Designing a nanobody against a RelE/ParE family toxin

Our target is a type II toxin-antitoxin system RelE/ParE family toxin from Actinomycetes.

Target sequence: MTPKKGLVARPLKSSEFAIEHVTSQAVTGWRDIVATQKSSAADAWNRLTKAPNQSDPKCHQLKGQLATIVRDGVEHDQWQYELSGGARIWFYIEGGTVKIVHVFTRHPNQTK

Starting nanobody, numbered sequentially along the chain: EVQLVESGGGLVQAGGSLRLSCVASGIIDPNRLMAWYRQPPGNERDWVATIVRGFTFYADSVKGRFTVSRDNAKNTLYLQMNSLEPEDTATYYCWDAAADIWGQGTLVTVSS

The predicted pose of the binder on its target:
Amino acid sequence: MTPKKGLVARPLKSSEFAIEHVTSQAVTGWRDIVATQKSSAADAWNRLTKAPNQSDPKCHQLKGQLATIVRDGVEHDQWQYELSGGARIWFYIEGGTVKIVHVFTRHPNQTK
Amino acid sequence: EVQLVESGGGLVQAGGSLRLSCVASGIIDPNRLMAWYRQPPGNERDWVATIVRGFTFYADSVKGRFTVSRDNAKNTLYLQMNSLEPEDTATYYCWDAAADIWGQGTLVTVSS
Repeated sequence: MTPKKGLVARPLKSSEFAIEHVTSQAVTGWRDIVATQKSSAADAWNRLTKAPNQSDPKCHQLKGQLATIVRDGVEHDQWQYELSGGARIWFYIEGGTVKIVHVFTRHPNQTK
Repeated sequence: EVQLVESGGGLVQAGGSLRLSCVASGIIDPNRLMAWYRQPPGNERDWVATIVRGFTFYADSVKGRFTVSRDNAKNTLYLQMNSLEPEDTATYYCWDAAADIWGQGTLVTVSS
């Protein structure tokens, strides 16, 4: 088996967080963001690998009942990262890894 | 093991209404994140609406026309679609983020 040629991925520093998609929707949503909003996707990746747990207007724990998510019986703090086009990434942090649950490729409008 | 079965799709004239159902099995957490997606003919699957803990979120294209809701006693997710347009023609899928599973889809055709 000959290794395939291709683009070289950016390696992570030991001090950086890994990023993992934990749902199939997160995989396809991230792919779509990368294809349509390259610079914003790169900014998101850089932020999530460096300081996913540092609160500011673009990246923060969600509020109220959305502040947590339960997966496999374990409660996690649920965070949101806002991309420049209004897209949103919902994630939690476990160990040294950002776990992406849902990628809204467009601004999610709450009506209730 | 969780399974999702969508129903309620069909042919409807523009301006009409349909209600889709998604019945889930084997899930105990009544507040889990669930969503509706749609795949127009020849296109990628696109996000429509999300419900989590009683909060609802909508894509711009459906806000004000579609309502997602959940009957936890029946373990059923609903999508009420009003003021349907030909652009709403798609196969509609429900998604359960906790189990990371999709239904088989139900076809909605909106004729002019």

Every structure and binding outcome here is computed, and none comes from an experiment.

We begin with F55Y and A99S. The binder's Phe55, in CDR2, rests on the target's Gln65 and Leu66, while Ala99, in CDR3, makes no lasting contact. Predicted binding is about unchanged, so the starting design remains the parent, the best design so far. Tyr55 keeps the packing and hydrogen-bonds to the target's Gln65 backbone, perhaps merely replacing a bond to water.

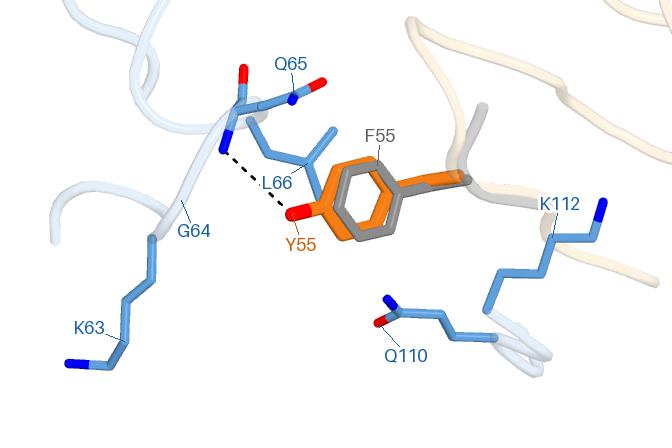
F55Y near target Gln65 and Leu66, with the old side chain gray, the new one orange and target residues blue. Dashes in these pictures mark polar contacts in a single prediction; the description keeps to bonds found in a majority of the models.

Next come F57Y and Y58K, in CDR2. Phe57 sits among the target's Leu66, Trp90 and Pro108 through Gln110, while Tyr58 pairs backbones with target Asn109 and touches Thr111. This variant is a poorer predicted binder, with no reliable placement. The added hydroxyl at 57 may suit those greasy surroundings badly.

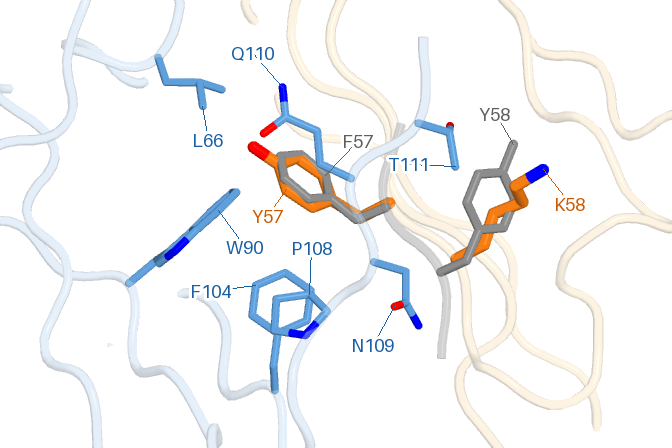
F57Y and Y58K beside target Trp90, Pro108 and Asn109.

Now take D29E, Y58Q and D100N. Asp29, in CDR1, grazes the target's Val70, Tyr58 lies along its Asn109, and Asp100, in CDR3, touches its Thr23 and hydrogen-bonds to its Ser24 through backbone and side chain. The mutations are predicted to impair binding severely. No dependable complex emerges, possibly because a neutral amide accepts those bonds less well than aspartate.

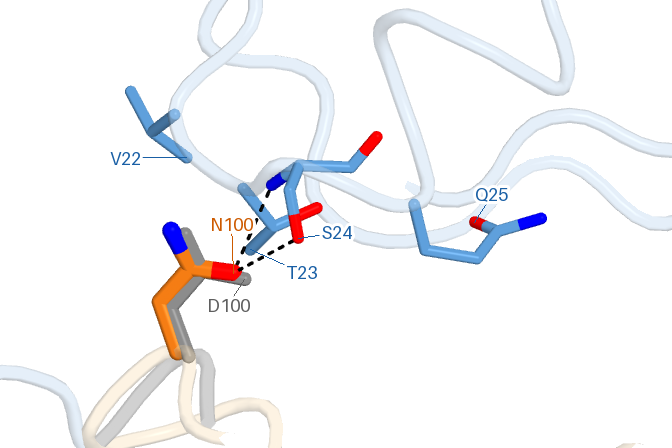
D100N beside target Thr23 and Ser24.

T50N and R53Y both alter CDR2. Thr50 touches the target's His102, and Arg53 hydrogen-bonds to its Thr68 and Gln65 backbone. We get a far poorer predicted binder of uncertain orientation. Tyrosine probably cannot reproduce arginine's several hydrogen-bond donors, though either mutation could be responsible.

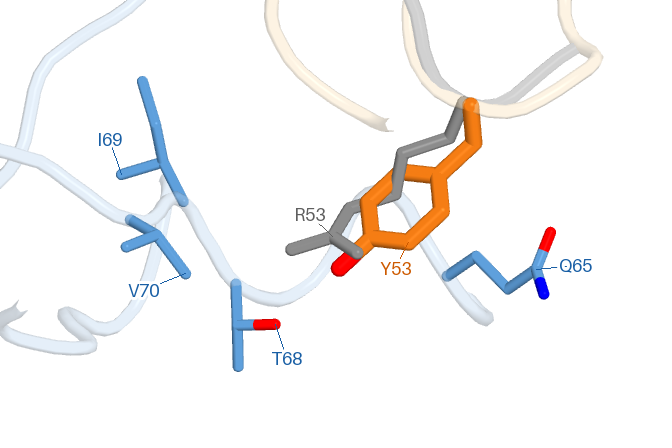
R53Y near target Gln65 and Thr68.

Consider T56L, F57S and W95L. Thr56 brushes the target's C-terminal tail, Phe57 covers its Trp90 patch, and Trp95, in CDR3, lies against its Thr23, Gln25 and His102. Predicted binding is greatly impaired, and the contacts become unreadable. Removing two aromatic rings likely sacrifices considerable buried surface.

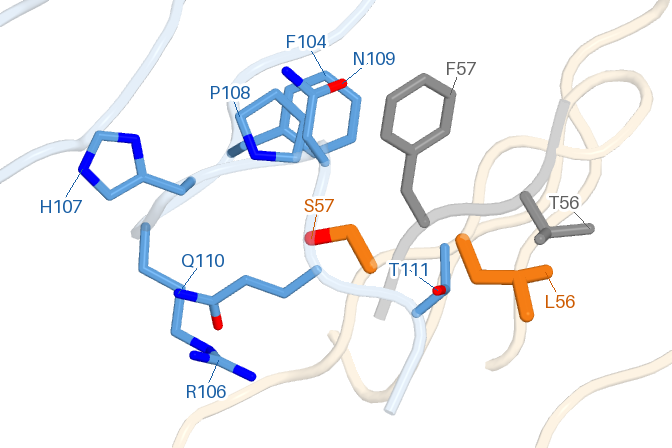
F57S and T56L along target Pro108 through Thr111.

With L33V and D100Q, we change a CDR1 contact with the target's Trp90 and the partner of its Ser24. The variant is a much poorer predicted binder and lacks a clear pose. Valine may fall short of the ring, while glutamine is longer than aspartate and uncharged.

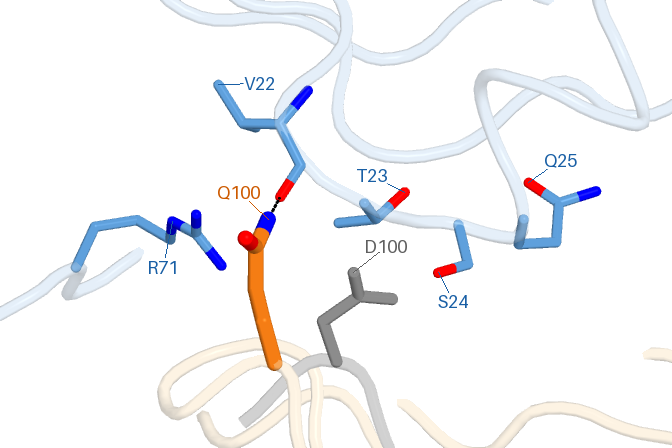
D100Q near target Thr23, Ser24 and Arg71.

D29E, T50N and D100P replace residues facing the target's Val70, His102 and Ser24, respectively. Together they are predicted to impair binding sharply. The geometry is unresolved, but proline has no side-chain group that could maintain Asp100's hydrogen bonds.

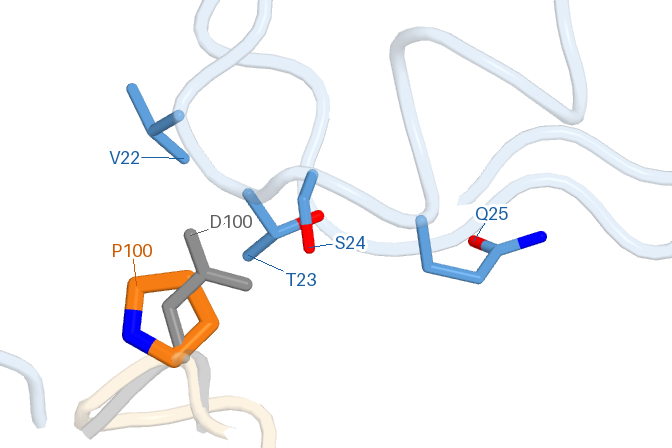
D100P laid onto the parent's pose, beside target Thr23 and Ser24.

Back in CDR2, F55S and F57D replace two rings that share the target's Leu66. The result is a far poorer predicted binder, without a trustworthy pose. Small polar residues presumably cover this hydrophobic surface poorly, and burying aspartate is costly.

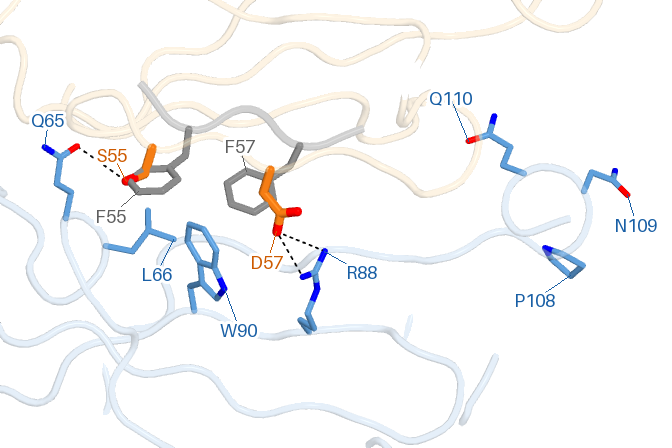
F57D and F55S around target Leu66 and Trp90.

What about F55I and D100E? Phe55 leans on the target's Gln65 and Leu66, and Asp100 bonds to its Ser24. This pair is predicted to impair binding greatly, leaving the placement uncertain. Glutamate keeps the charge, so reach may matter at 100, although the branched isoleucine could also contribute.

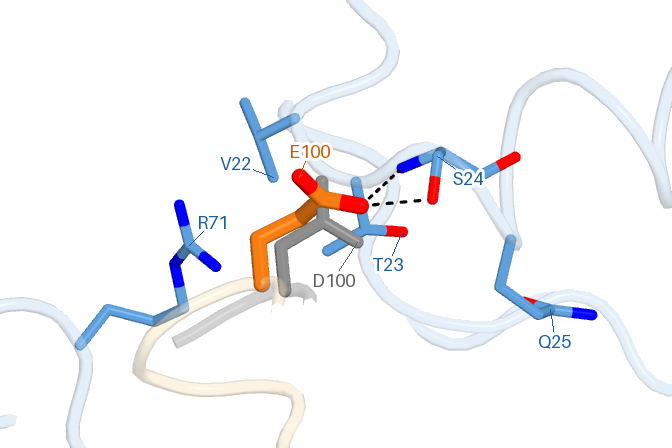
D100E near target Ser24 and Arg71.

We turn to F55L, F57Y and D100S, changing both rings on the target's Leu66 and the partner of its Ser24. This is a much poorer predicted binder, with no settled interface. Serine may be too short, and tyrosine at 57 is again a suspect.

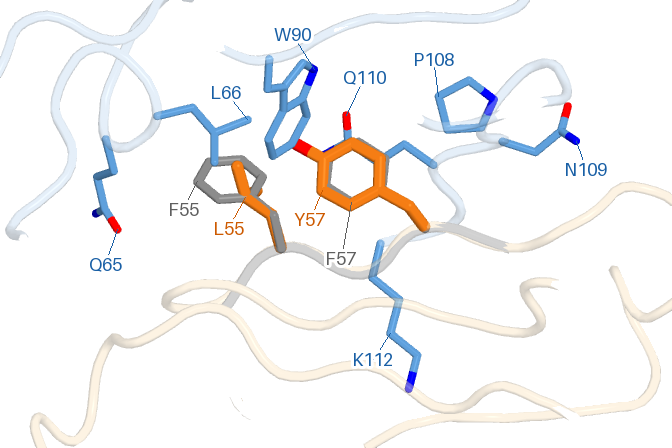
F57Y and F55L superimposed on the parent's pose, near target Leu66 and Trp90.

D29I and F57I put isoleucines where the binder skims the target's Val70 and covers its Trp90 patch. Predicted binding holds roughly level, and we keep the parent. Ile29 has no persistent partner. Ile57 loses target Leu66 but retains Trp90 and Pro108 through Gln110, and the binder's Gly54 backbone gains a bond to target Gln65. Apparently a hydrophobic side chain can serve at 57 without being aromatic.

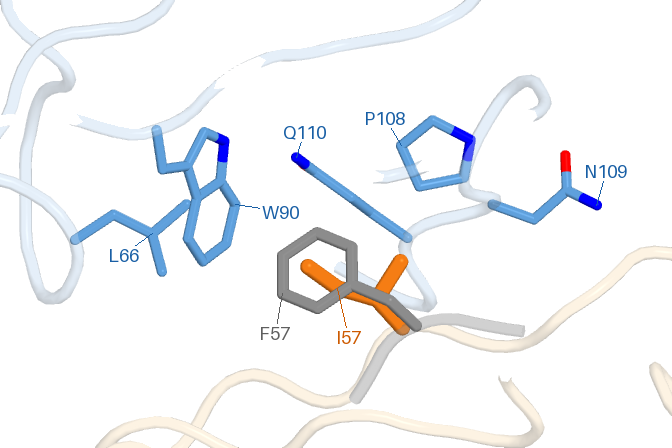
F57I among target Leu66, Trp90 and Pro108.

The next variant carries D29G, F57W and D100Y, at positions facing the target's Val70, Trp90 and Ser24. It is a far poorer predicted binder and cannot be placed reliably. Either enlarged side chain might crowd its site.

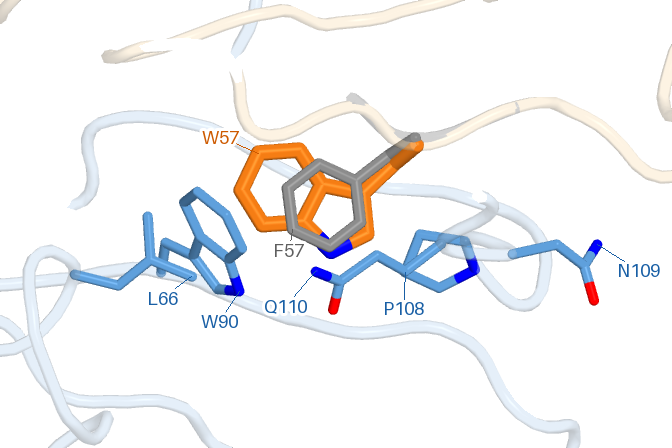
F57W overlaid on the parent's pose, beside target Trp90 and Pro108.

Now we have A35S, V52Y and F57H. Ala35, in CDR1, has no regular target contact, whereas Val52 and Phe57 both touch the target's Leu66 and Trp90. The combination is predicted to impair binding, and its pose is doubtful. Tyrosine may be too bulky at 52, or histidine too polar at 57.

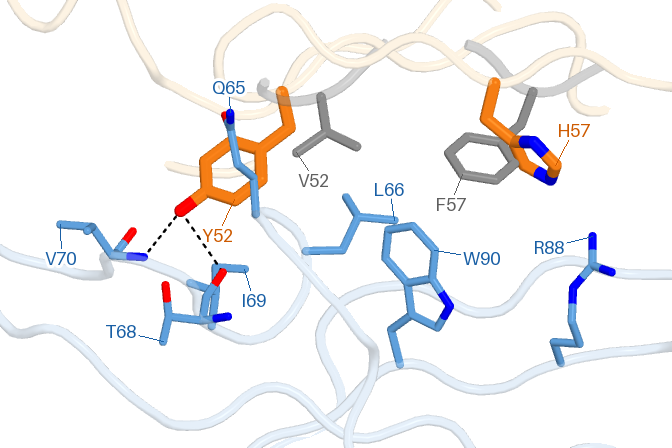
F57H and V52Y near target Leu66, Ile69 and Trp90.

Y58R and D100G alter the residues bonded to the target's Asn109 and Ser24. Predicted binding suffers heavily. There is no firm pose to inspect, but glycine removes the carboxylate altogether, a plausible cause.

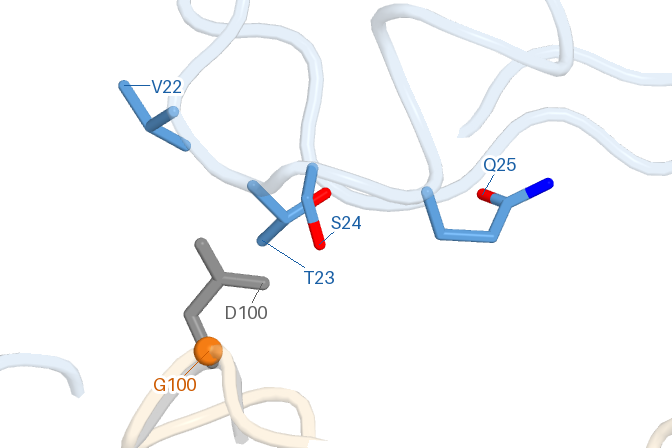
D100G placed on the parent's pose, near target Thr23 and Ser24.

F57R and Y58E introduce charges where rings meet the target's Trp90 and Thr111. Out comes a much poorer predicted binder, its contacts undefined. The hydrophobic patch probably offers little compensation for stripping water from a charge.

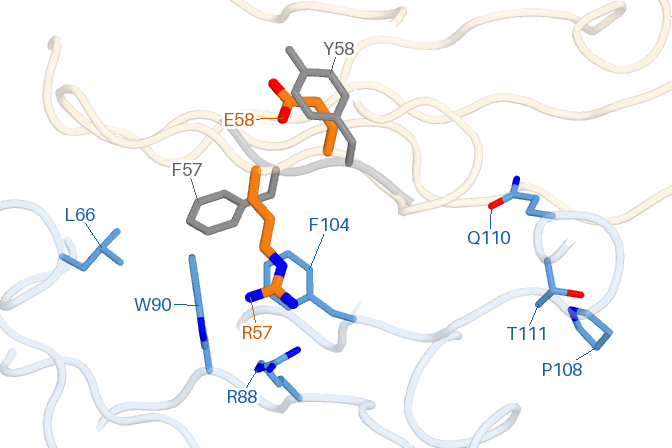
F57R and Y58E near target Trp90, Pro108 and Thr111.

In T50D with F55Y, the original residues touch the target's His102 and its Gln65 and Leu66, respectively. The pair is predicted to impair binding, with no convincing placement. Since F55Y was tolerated earlier, suspicion falls on Asp50, perhaps because its charge would be buried.

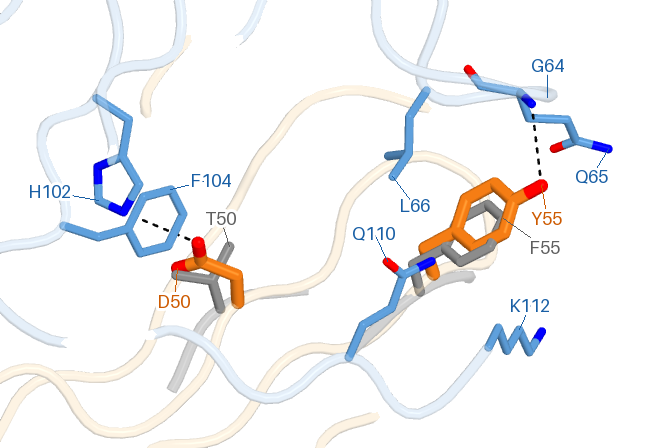
F55Y and T50D near target Gln65, Leu66 and His102.

Take G54T, F57M and Y58K. Gly54 has no stable contact, Phe57 covers the target's Trp90 patch, and Tyr58 follows its Asn109 and Thr111. This variant is a better predicted binder and becomes the parent. Thr54 bonds to target Gln65 through both backbone and side chain, Met57 nestles against target Trp90, Phe104 and Pro108, and Lys58 preserves the backbone pairing. The binder's Val52 loses touch with target Trp90. The new bonds may explain the gain, but no mutation is tested alone.

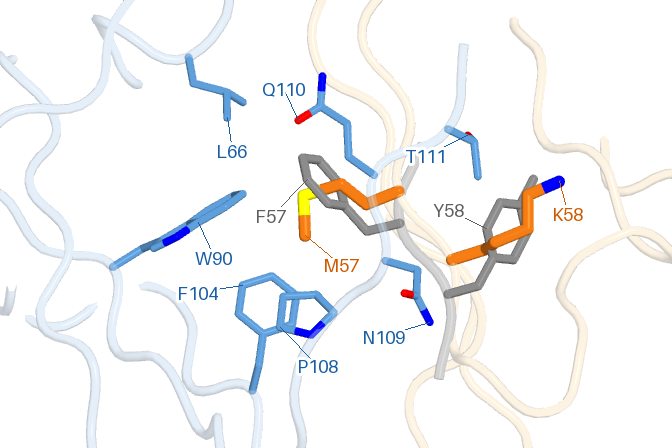
F57M and Y58K beside target Trp90, Phe104 and Asn109.

On this parent come V52H and M57F. Val52 touches the target's Leu66, and Met57 its Trp90, Phe104 and Pro108. The mutations are predicted to improve binding, and both carry forward. His52 contacts target Leu66 and Ile69 and bonds to the Thr68 backbone, while Phe57 recovers its original contacts. The binder's Thr50 gains a bond to target His102, and its Arg53 trades a salt bridge with target Glu75 for a bond to the Thr68 backbone. Together, these suggest a closer CDR2 fit.

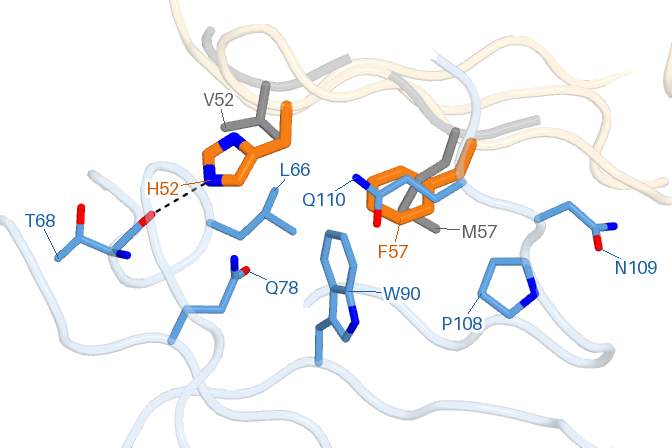
M57F and V52H near target Leu66, Thr68 and Trp90.

Now consider F55L and T56I. In this parent, Phe55 touches the target's Gln65, Leu66 and Gln110, and Thr56 uses backbone and side chain to bond to target Thr111. We obtain a better predicted binder and keep both mutations. Leu55 retains target Gln65 and Leu66 but releases Gln110. Ile56 keeps the backbone pairing and exchanges the hydroxyl's bond for another from its backbone. These contacts do not clearly explain the gain.

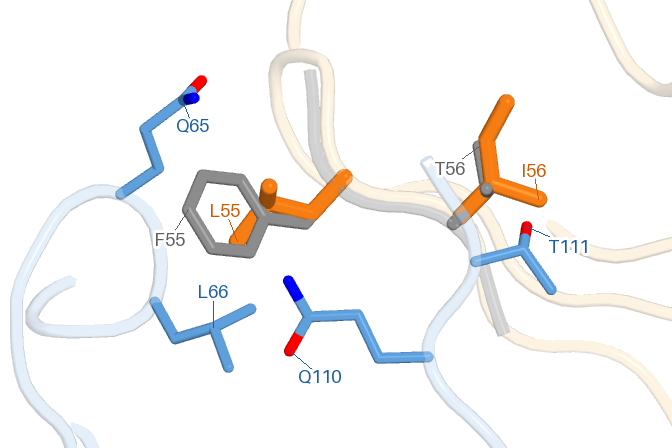
F55L and T56I beside target Gln65, Leu66 and Thr111.

That variant is the overall best, a far better predicted binder than the start. It carries V52H, G54T, F55L, T56I and Y58K, all in CDR2, with Phe57 restored.

Final sequence: EVQLVESGGGLVQAGGSLRLSCVASGIIDPNRLMAWYRQPPGNERDWVATIHRTLIFKADSVKGRFTVSRDNAKNTLYLQMNSLEPEDTATYYCWDAAADIWGQGTLVTVSS

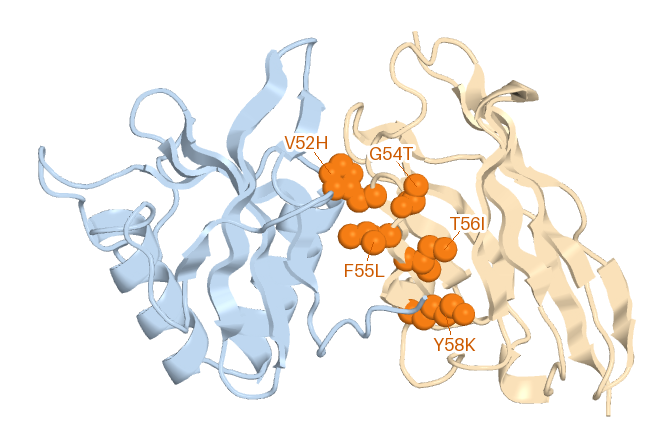
The final complex, with the target pale blue, the binder pale orange and side chains that differ from the start as orange spheres.

So what does this target want? The predictions favor a CDR2 that covers the target's Leu66, Trp90 and Pro108 with hydrophobic side chains and surrounds them with hydrogen bonds. On the binder, that means phenylalanine at 57, where isoleucine and methionine also appear tolerated, and leucine or an aromatic ring at 55. His52, Arg53 and Thr54 supply bonds to the target's Gln65 and Thr68, while Ile56 and Lys58 pair their backbones with its tail.

The predictions also favor keeping the binder's Leu33 against target Trp90, its small, neutral Thr50 and broad Trp95 against target His102, and its Asp100 at target Ser24. They argue against charged or small polar residues at 57, asparagine or aspartate at 50, and replacing Asp100. Every variant lacking that aspartate is a far poorer predicted binder, although each carries other mutations too.